Scientist: The target is the peptidase C39 domain of the Escherichia coli alpha-hemolysin translocation ATP-binding protein HlyB.

Target sequence: SCHKIDYGLYALEILAQYHNVSVNPEEIKHRFDTDGTGLGLTSWLLAAKSLELKVKQVKKTIDRLNFIFLPALVWREDGRHFILTKISKEVNRYLIFDLEQRNPRVLEQSEFEALYQGHIILI

Starting antibody Fv, numbered sequentially along each chain: VH: QVQLVQSGAEVKKPGASVKVSCKASGYTFTDYLMHWVRQAPGQGLEWMGRINPKSGDTKYAPRLQDRVTMTRDTSTSTVYMELSSLRSEDTAVYYCARSERPRGMDYWGQGTTVTVSS VL: DVVMTQSPLSLPVTLGQPASISCKSSQSDVQRLALTPLHWFQQRPGQSPRRLIYKVDNRASGVPDRFSGSGSGTDFTLKISRVEAEDVGVYYCMQNFGGSATFGQGTRLEIK

Colleague: All structures and binding changes here are predicted by computation rather than measured.

Scientist: Take heavy L33F with light A34F+F97W. Heavy L33 grazes target N20, light A34 rests on target P104, and light F97 lies against target Q17. Does predicted binding survive intact?

Colleague: Yes, and it is predicted to improve greatly, making this the current lead. Light W97 hydrogen-bonds to target Q17 and lies against both Q17 and Y18. Light F34 reaches target L95 as well as P104, while heavy F33 still only grazes target N20. Tryptophan offers a broader ring and an NH donor that phenylalanine lacks, which may help, but no substitution can be credited alone.

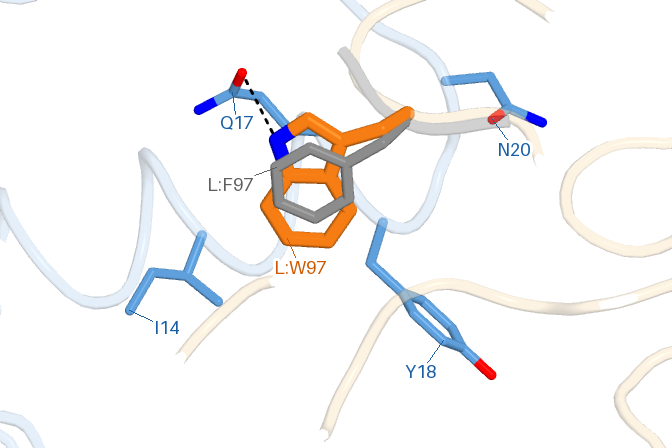
Light F97W beside target I14, Q17, Y18 and N20, with the old side chain gray, the new one orange and target residues blue. The close-ups each come from a single predicted structure, whose polar contacts are dashed; some don't hold up in repeat predictions, and the text doesn't count them.

Scientist: Consider light P37V+K55W+N96S. Light P37 sits against target Y18, light K55 skims target Y18 and L70, and light N96 contacts target N20. Is this a predicted gain-of-binding variant?

Colleague: No, it is a large predicted loss, and the lead stays. The model gives no reliable pose, so the new contacts are unknown. A bulky tryptophan and the loss of proline's backbone constraint might disturb the fit around target Y18.

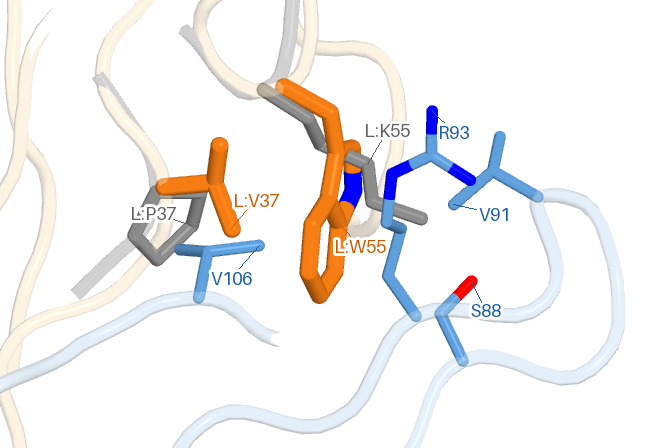
Light K55W+P37V, shown with target S88, V91, R93 and V106.

Scientist: In heavy K54N with light L35W+P37Y, the old heavy lysine touches target E52, the leucine meets target I14 and T85, and the proline meets target Y18. What is the expected effect on binding?

Colleague: It is expected to diminish sharply, so the variant is dropped. Its placement on the target is uncertain. Two large aromatics close together in light CDR1 may not fit where leucine and proline do.

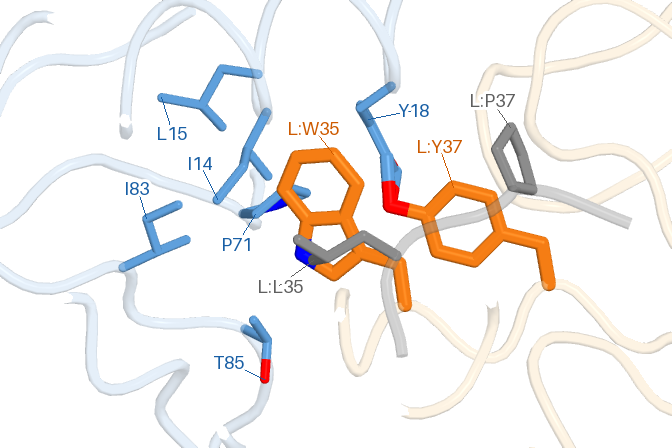
Light L35W+P37Y with target I14, L15, Y18, P71, I83 and T85.

Scientist: Now heavy N52R with light N96H+W97L. Heavy N52 hydrogen-bonds to target E52, light N96 touches target N20, and light W97 engages target Q17 and Y18. Is the prediction gain, loss or neutral?

Colleague: A large loss, leaving the lead unchanged. Heavy R52 forms a salt bridge with target E52, touches target V21 and bonds to the backbone of target L51. Light H96 hydrogen-bonds to target N20. However, light L97 has no stable contact, and light G98 loses its backbone bond to target Q17. The new polar contacts apparently cannot offset what is lost around that glutamine.

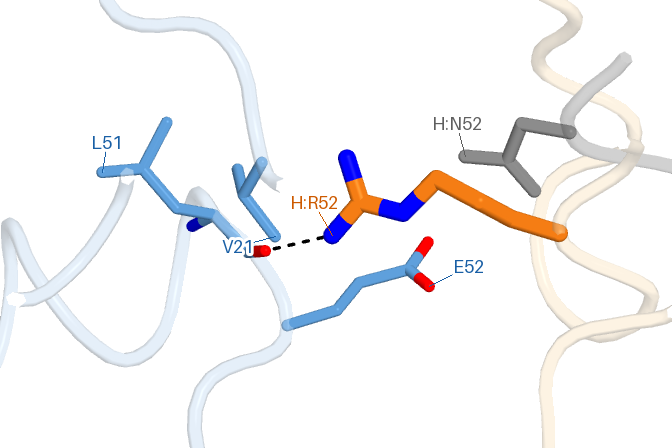
Heavy N52R with target V21, L51 and E52.

Scientist: Light F34K replaces a ring lying on target L95 and P104. Does modelled binding hold up?

Colleague: Yes, it is predicted to be about the same, and the lead keeps phenylalanine. Light K34 retains target P104 but lets go of L95. Nearby, light R32 bonds to the backbone of target R102 and light L33 meets target I14 and F97, while light Q31 loses its bond to target Y10. The loop seems to trade one set of contacts for another.

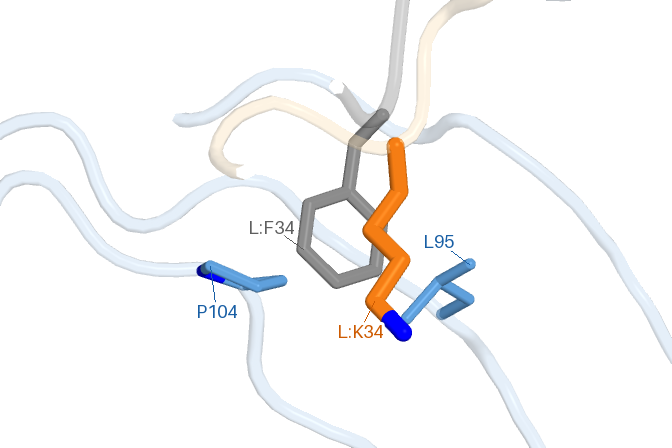
Light F34K with target L95 and P104.

Scientist: Light L35T+P37L+N96S changes the leucine on target I14 and T85, the proline on target Y18 and the asparagine on target N20. Should we expect a gain in binding?

Colleague: No, predicted binding falls steeply, and the variant is set aside. Light L37 still meets target Y18, but light T35 has no lasting contact and light S96 hardly reaches target N20. Heavy R101 and P102 also lose their packing against target H19. Shorter polar side chains and an altered loop may shift how both chains sit.

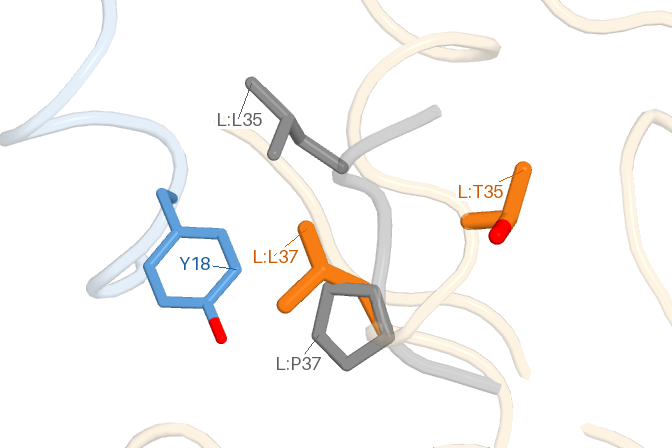
Light L35T+P37L with target Y18.

Scientist: Next is heavy F33T+R50H with light P37W. Heavy F33 brushes target N20, heavy R50 brushes target N20 and S22, and light P37 rests on target Y18. Briefly, what should happen to binding?

Colleague: It is expected to weaken greatly, so the lead stands. There is no dependable pose to explain why. Valine, tyrosine, leucine and tryptophan at light 37 all appear in much poorer variants, which suggests that proline matters, although other substitutions accompany each.

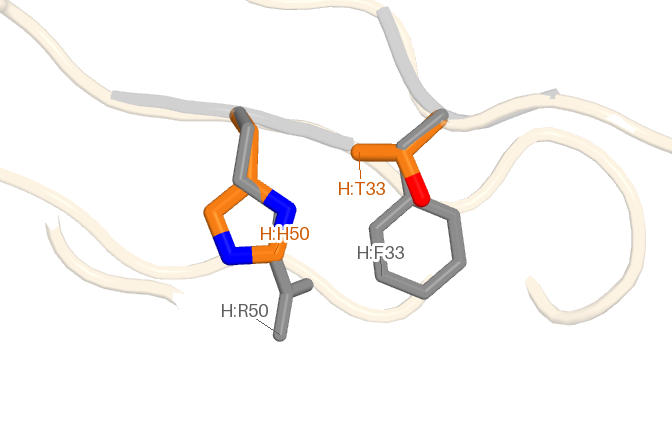
Close-up of heavy R50H+F33T.

Scientist: In light V30L+L35F+W97F, the old valine skims target F97, R102, N103 and P104. The leucine contacts target I14 and T85, and the tryptophan engages target Q17 and Y18. How would you label the prediction?

Colleague: A loss, so it is not carried forward. Light L30 settles against target N103 and P104, and light F35 spreads across target I14, Y18, I83, T85 and F97. Light F97 keeps the packing but cannot donate tryptophan's hydrogen bond to target Q17, and heavy R101 no longer lies against target H19 and N20. Those losses may outweigh the broader hydrophobic contact.

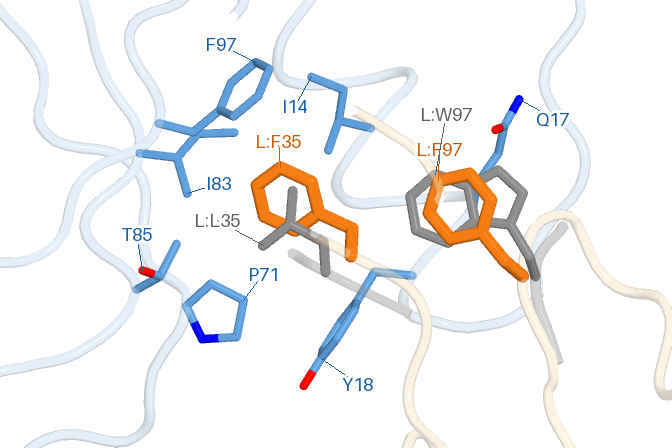
Light L35F+W97F with target I14, Q17, Y18, P71, I83, T85 and F97.

Scientist: Take heavy F33K with light Q31V+G99N. Heavy F33 grazes target N20. Light Q31 hydrogen-bonds to target Y10 and touches target I14 and F97, while light G99 bonds backbone to backbone with target N20. Is binding predicted to survive?

Colleague: Yes, and it improves in the model, so this becomes the current lead. Heavy K33 bonds to the backbone of target N20, and light N99 bonds to target S22. Light V31 gives up target Y10 but stays on I14 and F97, a nonpolar pair that plausibly suits valine. The individual contributions cannot be separated.

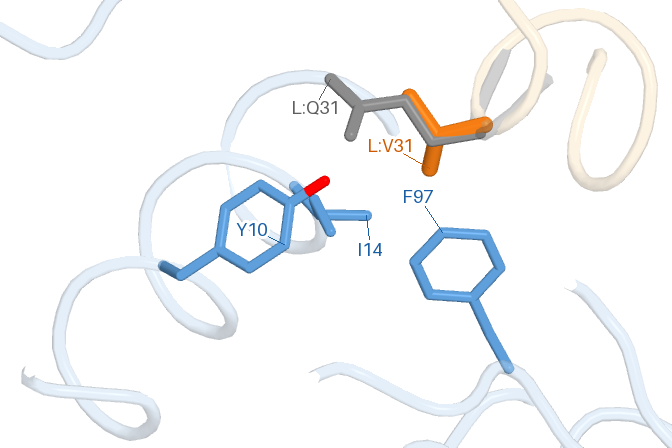
Light Q31V with target Y10, I14 and F97.

Scientist: Light V31P+N96A+N99G replaces that valine on target I14 and F97, along with the asparagines bonded to target N20 and S22. Does it count as a predicted gain?

Colleague: No, it is roughly neutral, and the lead is retained. Light P31 covers the same nonpolar pair, and light A96 rests against target N20. The backbones of light W97, G98 and G99 bond to target N20, though heavy K33 stops doing so. Backbone bonds may be compensating for the missing amide side chains.

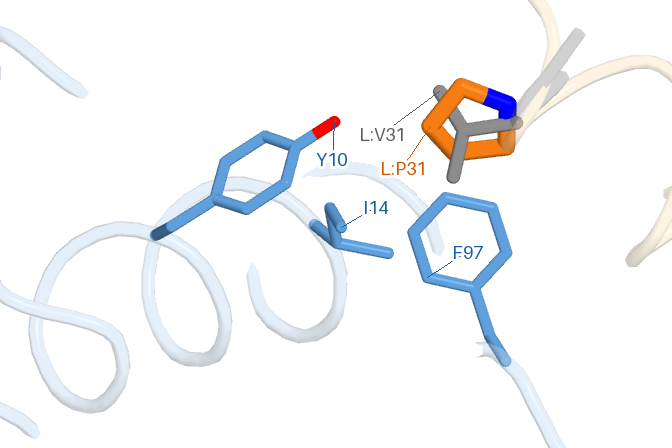
Light V31P with target Y10, I14 and F97.

Scientist: What effect on binding is expected from heavy R103Y with light V31L+K55Y? Heavy R103 has no persistent contact, light V31 lies on target I14 and F97, and light K55 skims target Y18 and L70 in the earlier lead.

Colleague: A large drop is expected, and the variant is discarded. The pose is too uncertain to assign contacts. Both tryptophan and tyrosine at light 55 occur in much poorer variants, so a ring may fit badly there, but neither is tested alone.

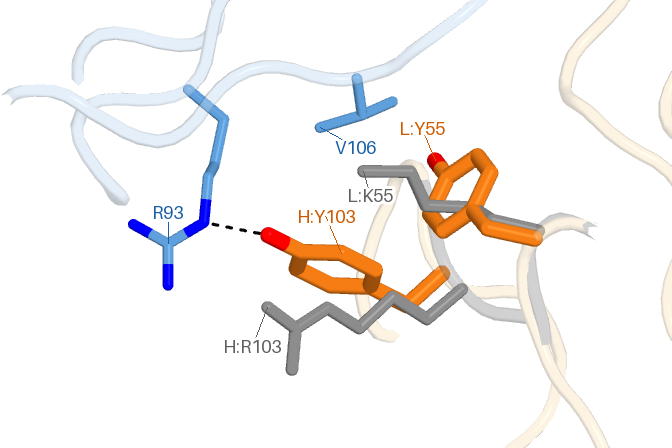
Heavy R103Y and light K55Y with target R93 and V106.

Scientist: Consider heavy K33F+S99N with light N99G. Heavy K33 bonds to the backbone of target N20, heavy S99 has no stable partner on the target, and light N99 bonds to target S22. Predicted gain, loss or neutral?

Colleague: A slight gain, making it the current lead. Heavy F33 now lies on target V21, and heavy N99 hydrogen-bonds to target N20. Light G99 bonds to target S22 through its backbone, and light G98 pairs with the backbone of target V21. The heavy asparagine may take over the lysine's role at target N20, leaving heavy 33 free for nonpolar packing.

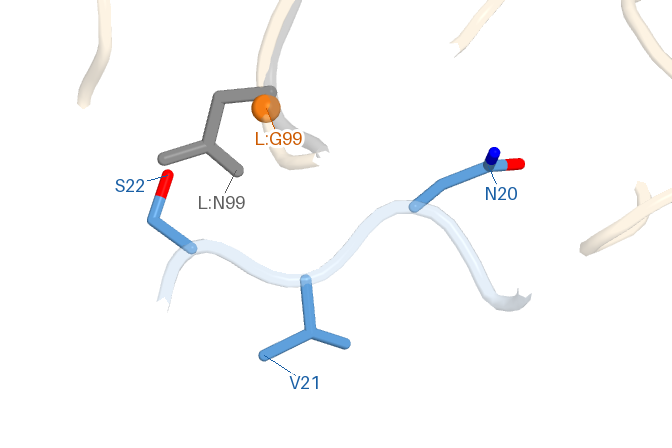
Light N99G with target N20, V21 and S22.

Scientist: Light F34A removes a ring that now touches target T85, L95, I96, F97 and P104. Does predicted binding come through intact?

Colleague: Yes, it is essentially unchanged in the model, and the lead keeps phenylalanine. Light A34 touches only target P104, while light V30 gains contact with that proline and light L35 reaches target P71. Since lysine is also neutral here, the ring probably adds little that its neighbours cannot replace.

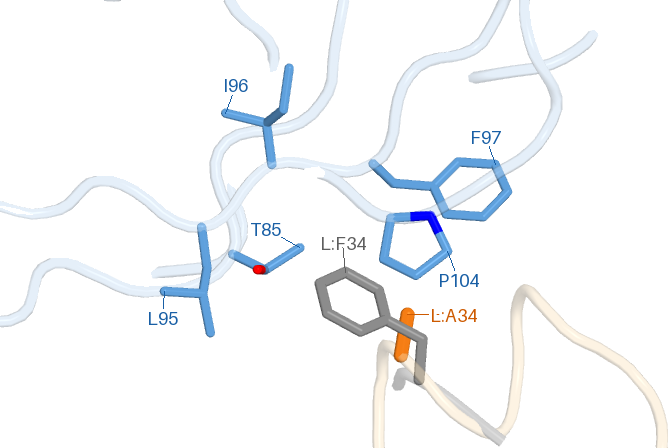
Light F34A with target T85, L95, I96, F97 and P104.

Scientist: Heavy N52S shortens a side chain that hydrogen-bonds to target E52. Should it be considered a predicted gain of binding?

Colleague: Yes, a slight one, and it is carried forward. Heavy S52 keeps the bond to target E52 and heavy S55 adds its own, although light N96 loses a bond to target N20. The smaller serine may let the loop present its hydroxyls to the carboxylate more comfortably.

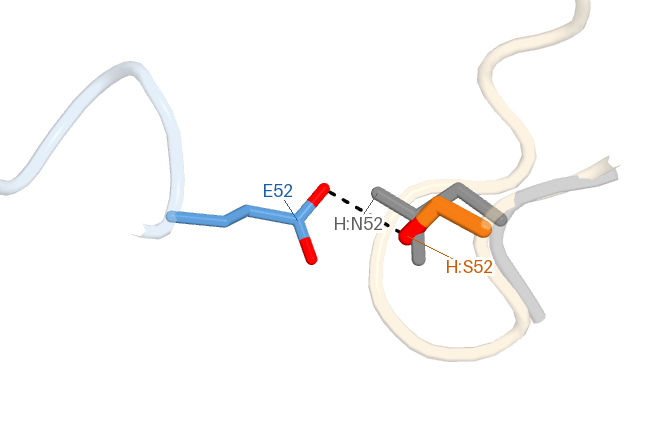
Heavy N52S with target E52.

Scientist: Which design is best overall?

Colleague: That one, which differs from the start by heavy L33F+N52S+S99N and light Q31V+A34F+F97W. Its predicted binding is far better than the start's, and its interface is modelled with confidence.

Its sequence: VH: QVQLVQSGAEVKKPGASVKVSCKASGYTFTDYFMHWVRQAPGQGLEWMGRISPKSGDTKYAPRLQDRVTMTRDTSTSTVYMELSSLRSEDTAVYYCARNERPRGMDYWGQGTTVTVSS VL: DVVMTQSPLSLPVTLGQPASISCKSSQSDVVRLFLTPLHWFQQRPGQSPRRLIYKVDNRASGVPDRFSGSGSGTDFTLKISRVEAEDVGVYYCMQNWGGSATFGQGTRLEIK

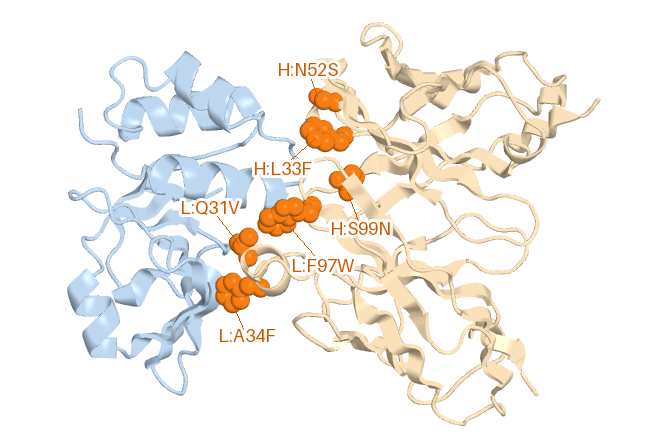
The whole final complex, with the target pale blue, the binder pale orange and side chains that differ from the start as orange spheres.

Scientist: What does this target want from a binder?

Colleague: The predictions favor packing and hydrogen bonds along target Q17 to S22. That means tryptophan at light 97 for target Q17 and Y18, glycine backbones at light 98 and 99, heavy R101 and P102 against target H19, and a polar partner such as heavy N99 for target N20. They also favor small hydroxyl side chains at heavy 52 and 55 for target E52, and a compact nonpolar residue at light 31 for target I14 and F97. Light 34 is tolerant, accepting phenylalanine, alanine or lysine.

They argue against replacing light P37, L35 or W97, or putting an aromatic at light 55, all of which border target Y18. Those warnings come from combined substitutions, so they apply more firmly to the group than to any one position. Extra bulk or a new salt bridge is not favored when it comes at the cost of contacts along target Q17 to S22.